Changes to a minibinder against a MIP18 family-like domain

A lone cysteine, set in a proline-rich loop, marks the site on this target, a MIP18 family-like domain-containing protein from Planctomycetota. All structures and binding outcomes here are computed, not measured.

Target sequence: MSDETTPQADPTTTPEATQGPDQEDILTALKAVKDPEIGVNIVDLGLIYAVQTREGEVDVEMTLTTPACPAGPQILGEATQVIESLQGVSKANVKLVMSPPWSPDRMSEDARDELGMF

Starting binder, 69 residues: SRRRRIYRELRRNERRFARFARRRPDLGYIMVEYIAEGVGERRFYEERRDRLSPEELMRALLEYLERNQ

Predicted complex (target, then binder):
Amino acid sequence: MSDETTPQADPTTTPEATQGPDQEDILTALKAVKDPEIGVNIVDLGLIYAVQTREGEVDVEMTLTTPACPAGPQILGEATQVIESLQGVSKANVKLVMSPPWSPDRMSEDARDELGMF
Amino acid sequence: SRRRRIYRELRRNERRFARFARRRPDLGYIMVEYIAEGVGERRFYEERRDRLSPEELMRALLEYLERNQ
């Protein structure tokens, strides 16, 4: 048995971790969620309008490409699940908003290149 | 019209929505609220959310939209 088997470096070599994820951590997690009809993740599609964190609570405002999006329930469910799965998250509040309406101009340059749009 | 096209697409996917809403009623309400706002009927949702399940809300909304085309 040895104290040398700890999974992490001792505390003096690791920055102090904050409780729960920050906005960048949330956005990174959301990149795992794709719109199955387009094949691009919802962050690169520009569907995420706001992310706020408060201790273990995460608030996300997002939209869909259309109110009748057939994949809307799946996207909402997956977005909520990936956030709730993050260490330190006790509650994920995902809000779907209509305004401003989504447009292709919201897509990242990488997403436009992937879809052949210029 | 845009409202009519949205109605048709929602009707086409009504059974898929019902399965989702039974599994996740909390998210079902979020979806119906978004849809209702998208068709200009947010008040319809607000007046009924406390009395109806998400599946019942969607069905009622679709019937309302059909009647008011």

The binder's helix 1 lies along the target's Pro67, Ala68 and Pro73. Its helix 2 covers a hydrophobic patch that includes the target's Leu64, Leu76, Leu96 and Met98. Each design is made from, and compared with, the best design so far.

The first design is I30L, in helix 2, where the binder's Ile30 rests on the target's Leu76 and Leu96. This variant is predicted to bind worse and is dropped. Leu30 keeps Leu76 but loses Leu96, suggesting that a side chain branched close to the backbone fits better.

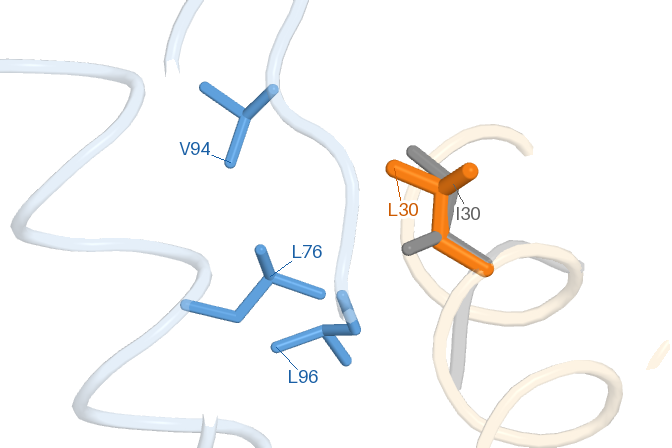
I30L beside target Leu76, Val94 and Leu96, with the old side chain gray, the new one orange and target residues blue. Each close-up shows one of several predicted models, with close polar atoms joined by dashes; the text counts only contacts that most of the models share.

Next is N13V+R16F+E37V. The binder's Asn13 and Arg16, in helix 1, graze target Pro70, while Glu37, in helix 2, lies against target Met98. Were the binder to take on these changes, the predicted result would be a large loss of binding. No reliable pose emerges, so contacts cannot explain why these hydrophobic replacements fare badly.

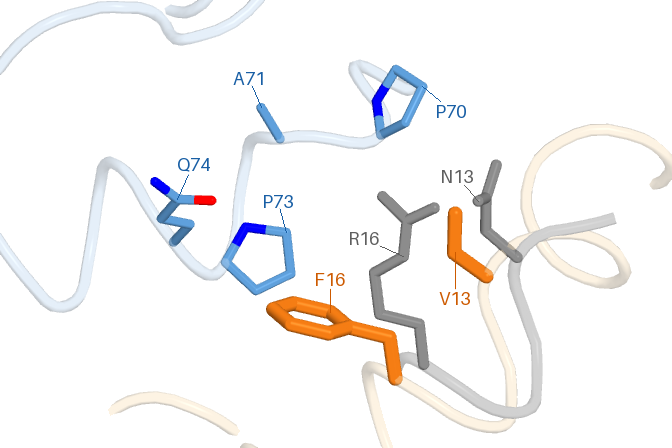
N13V+R16F near target Pro70, Pro73 and Gln74.

In F20Y+R24Y+Y34H, binder Phe20 starts on target Pro73, and Arg24, in the binder's loop, brushes target Thr80. Binder Tyr34 hydrogen-bonds to the target's Thr63 and Leu64 backbone while nestling among Leu64, Pro67, Leu96, Val97 and Met98. The changes render the binder far less potent in the prediction, with no dependable pose. The smaller histidine may underfill the tyrosine's site, though it is not tested alone.

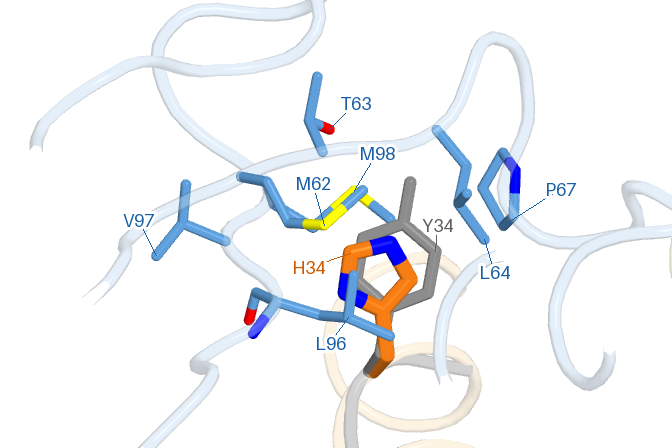
Y34H, laid onto the earlier pose, among target Thr63, Leu64, Pro67 and Met98.

R16F+I30W+Y34N replaces the binder's arginine near target Pro70, its isoleucine on Leu76 and Leu96, and the same tyrosine. Carrying these, the binder is expected to attach far less firmly, and its placement is uncertain. Tryptophan may crowd the leucines, and asparagine probably cannot replace the ring's broad packing.

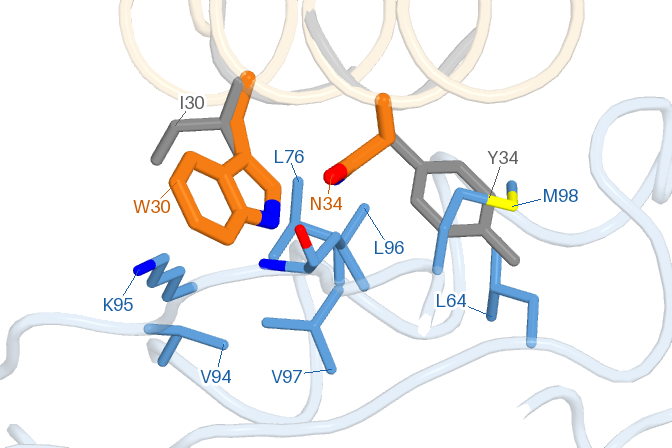
I30W+Y34N, laid onto the earlier pose, with target Leu64, Leu76 and Leu96.

E9M+L27Y+E37I alters binder Glu9 on target Ala68, Leu27 on target Leu76 and Thr80, and Glu37 on target Met98. This variant is modelled as binding far worse, without a settled pose. Tyrosine could be too bulky against the target helix, but the three effects cannot be separated.

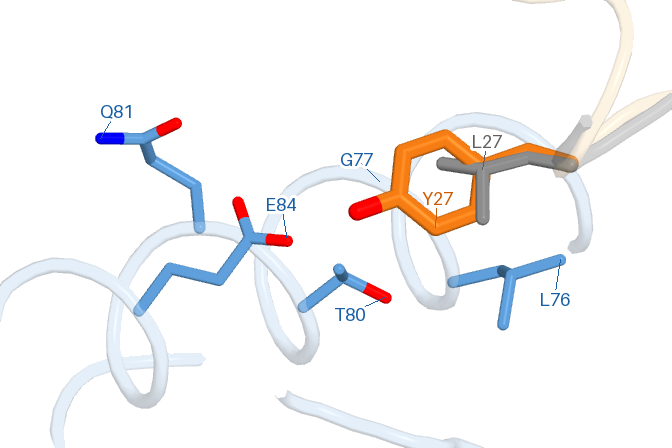
L27Y, laid onto the earlier pose, facing target Leu76, Gly77 and Thr80.

F17I changes a helix 1 residue that only skims target Pro73. With it, predicted binding would be about the same, so the starting design stays. Ile17 also skims Pro73, and binder Phe20 gains contact with target Leu76. Position 17 seems to contribute little in this setting.

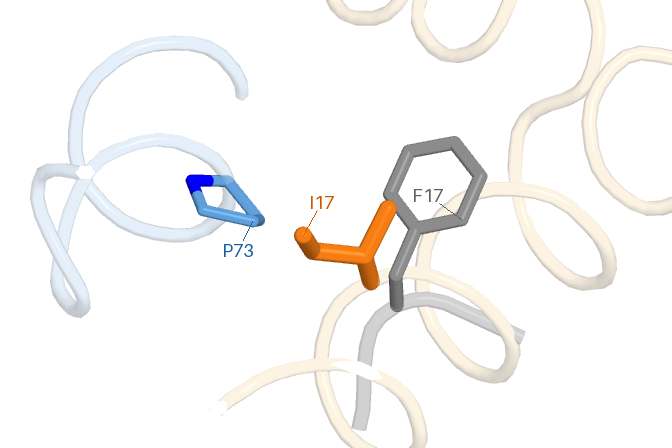
F17I next to target Pro73.

I30V+E37Q changes the helix 2 isoleucine on target Leu76 and Leu96 and the glutamate on target Met98. The pair raises predicted potency and gives the best design so far. Val30 holds both leucines, Gln37 holds Met98, and binder Arg24 gains a salt bridge to target Glu84. Valine keeps the early branching that leucine lacks, and a neutral amide may suit methionine better than a charge does, but neither change can take sole credit.

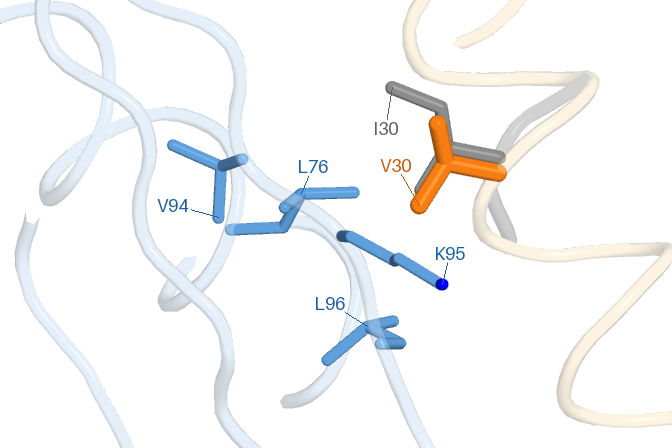
I30V with target Leu76, Lys95 and Leu96.

E9W+Y34R+Q37E replaces binder Glu9, now on target Ala68 and Pro70, along with Tyr34 in its site by target Leu64 and Gln37 on target Met98. With these changes, the binder is predicted to hold on far less firmly, and no clear pose forms. The starting design tolerates Glu37, so the likelier causes are the bulky tryptophan or arginine's charge among hydrophobic residues.

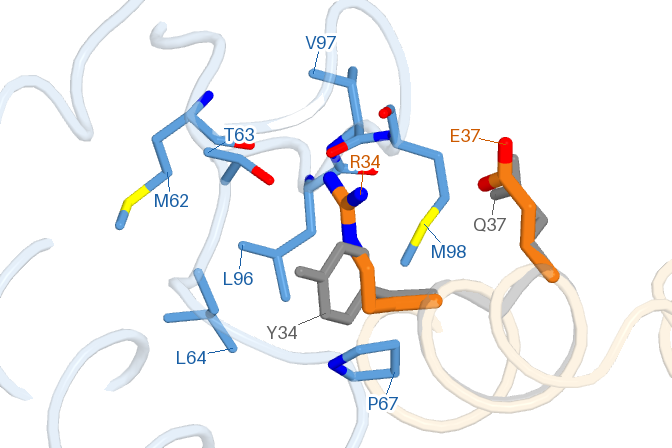
Y34R+Q37E, laid onto the earlier pose, near target Leu64, Pro67 and Met98.

G38E adds a side chain in helix 2, where glycine lightly touches target Pro67 and Met98. The computed verdict on this variant is far worse binding, with no trustworthy pose. The helix probably passes too close to these nonpolar residues to admit a long, charged group.

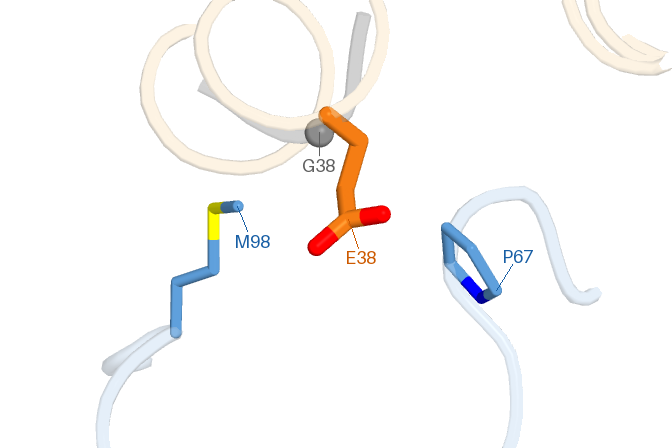
G38E beside target Pro67 and Met98.

R24Y+L27F replaces the binder's arginine paired with target Glu84 and its leucine on target Leu76 and Thr80. Adopting both would bring a large predicted loss of binding, leaving the pose unresolved. Tyrosine cannot form the salt bridge, and a ring at position 27 may again be too large.

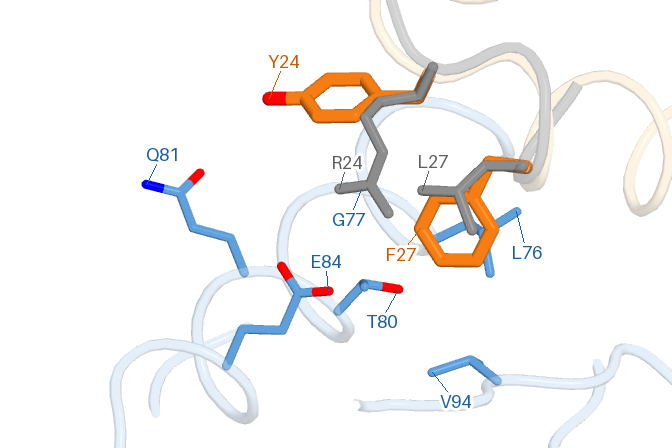
R24Y+L27F, laid onto the earlier pose, along target Leu76, Thr80 and Glu84.

N13L+M31I changes binder Asn13, at the edge of target Pro70, and Met31, which reaches from helix 2 to target Gly72, Pro73, Leu76 and Leu96. The pair makes the modelled binder far less potent. Leu13 settles on Pro70, but binder Glu9 loses that contact, and Ile31 misses Leu96. Isoleucine may lack the reach this position needs.

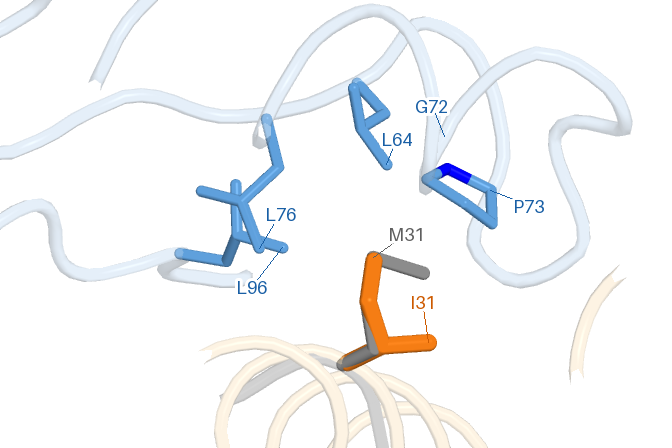
M31I among target Gly72, Pro73, Leu76 and Leu96.

Y34W+G38M replaces the binder's tyrosine bonded to target Thr63 and Leu64, and its glycine near target Pro67 and Met98. Carrying both, the binder is expected to attach much less firmly. Trp34 loses the hydrogen bonds and Met98, while Met38 presses on Pro67 and Met98. Binder Gln37 also leaves Met98, and Glu9 leaves target Pro70. The added bulk plausibly shifts the binder's seating.

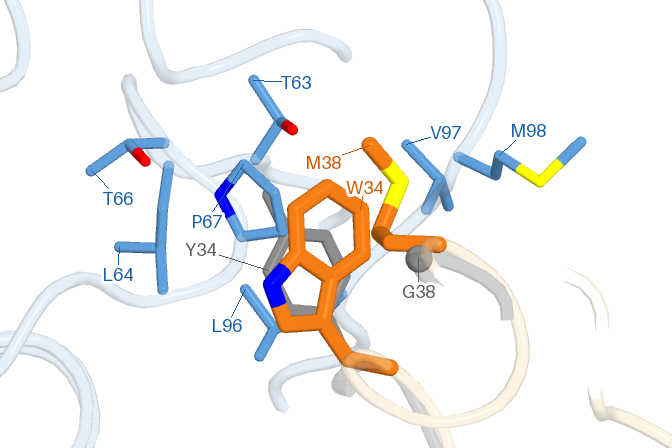
Y34W+G38M with target Thr63, Leu64, Pro67 and Met98.

M31Y changes the binder's methionine lying across target Gly72, Pro73, Leu76 and Leu96. This variant is predicted to bind better and is carried forward. Tyr31 contacts Gly72, Pro73 and Leu96, and binder Arg16 gains a hydrogen bond to the target's Pro70 backbone, although Glu9 leaves Pro70 and Tyr34 loses its hydrogen bonds. A flat ring may suit the surface that glycine leaves open, but the contacts alone do not explain the gain.

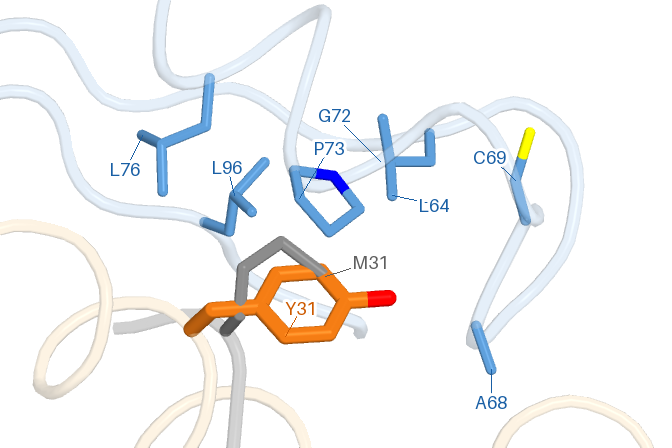
M31Y among target Leu64, Gly72, Pro73 and Leu96.

L10F+E14Y+R16I lies wholly in helix 1. Binder Leu10 sits on target Ala68, Glu14 has no lasting target contact, and Arg16 bonds to the target's Pro70 backbone. Taking these on improves predicted binding, making this the best design so far. Ile16 lies against Pro70, Phe10 only grazes Ala68, and Tyr14 makes no steady contact. Binder Asn13 now hydrogen-bonds to the Ala68 backbone and Phe17 meets Ala68 and Pro73, while Ile6 leaves Ala68 and the Arg24 salt bridge disappears. Together the changes may seat helix 1 more snugly on the target loop.

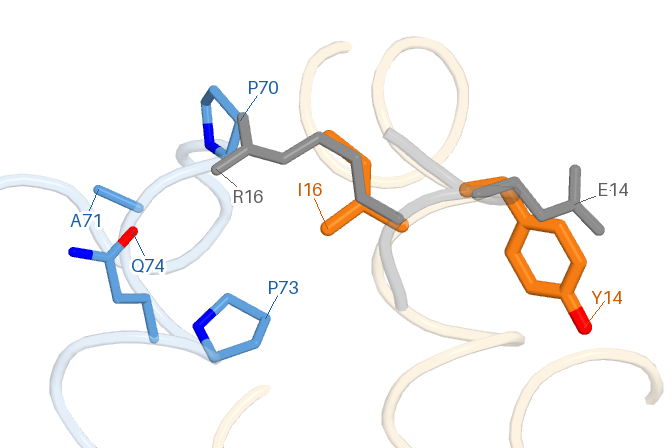
E14Y+R16I with target Pro70, Pro73 and Gln74.

N13L+F17Y+G38E alters binder Asn13 on target Ala68 and Pro70, Phe17 on target Ala68 and Pro73, and Gly38 near target Met98. The set leaves the binder far less potent by prediction, with no credible pose. G38E was damaging alone and may suffice, though leucine also forfeits the asparagine's hydrogen bond.

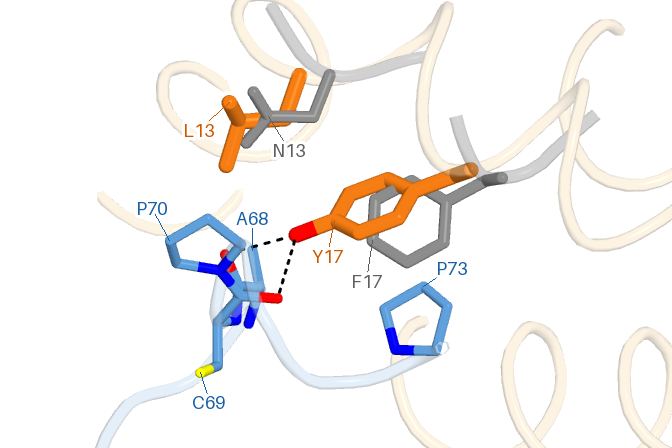
N13L+F17Y against target Ala68, Cys69, Pro70 and Pro73.

F10L+Y31D+I35F changes binder Phe10, grazing target Ala68, and Ile35, resting on it from helix 2. It also replaces Tyr31, which by now spans target Leu64, Gly72, Pro73, Leu76 and Leu96 and hydrogen-bonds to the Pro67 backbone. So changed, the binder is computed to attach far less firmly. Asp31 scarcely reaches the target, Leu10 has no steady contact, and Phe35 stays on Ala68. Helix 1 contacts rearrange, losing the Asn13 hydrogen bond and Ile16 packing. A short, charged residue in the hydrophobic center is the likeliest cause.

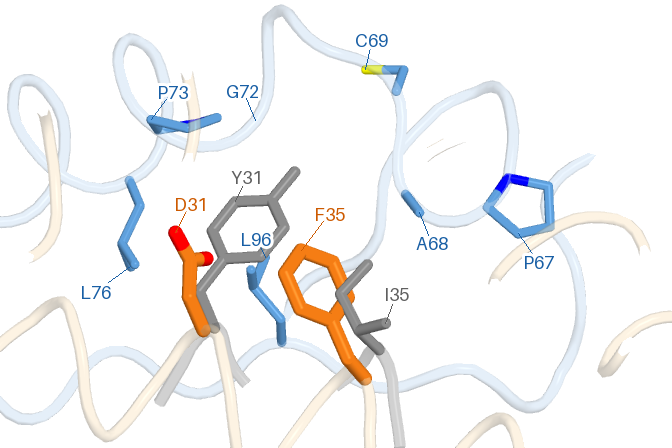
Y31D+I35F near target Pro67, Ala68, Pro73 and Leu76.

N13D+F17Y+I35T changes binder residues that all meet target Ala68, with Asn13 also on Pro70 and Phe17 on Pro73. This variant is predicted to bind far worse and cannot be placed reliably. Added charge and hydroxyl groups may be costly to bury against so nonpolar a loop.

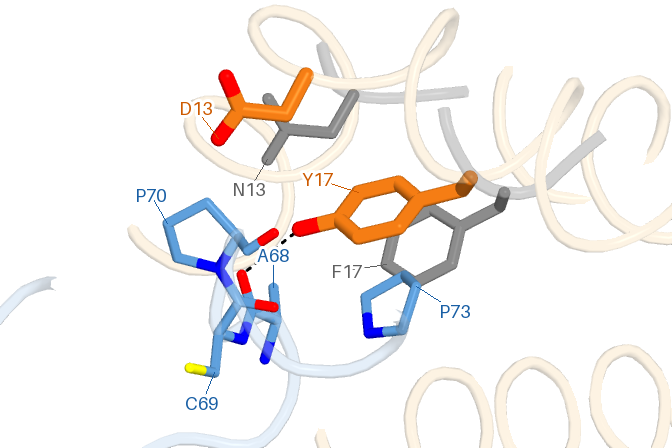
N13D+F17Y beside target Ala68, Pro70 and Pro73.

The best design overall carries L10F+E14Y+R16I+I30V+M31Y+E37Q and is predicted to bind far better than the start.

Final sequence: SRRRRIYREFRRNYRIFARFARRRPDLGYVYVEYIAQGVGERRFYEERRDRLSPEELMRALLEYLERNQ

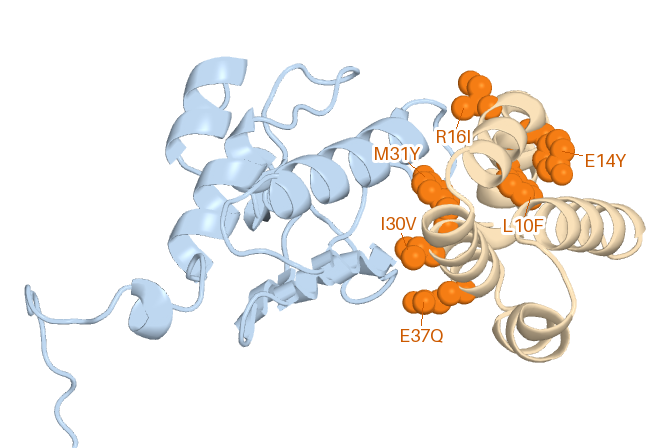
The final complex, with the target pale blue, the binder pale orange and side chains that differ from the start as orange spheres.

The predictions favor an interface centered on binder tyrosines at 31 and 34, whose rings cover the hydrophobic patch and which hydrogen-bond to the target backbone at Pro67 and Leu64, respectively. Around them, the favored binder has leucine at 27 on target Leu76 and Thr80, a compact beta-branched residue at 30 reaching target Leu96, glutamine at 37 on target Met98 and its backbone, and glycine at 38. In helix 1, it has Asn13 bonded to the target's Ala68 backbone and hydrophobic residues at 16, 17 and 20 covering target Pro70 and Pro73.

The predictions disfavor leucine at 30 and, strongly, glutamate at 38. Less certainly, since these changes come only in combinations, they argue against replacing Tyr34 or Asn13, placing rings at 27, or putting short or charged side chains at 31.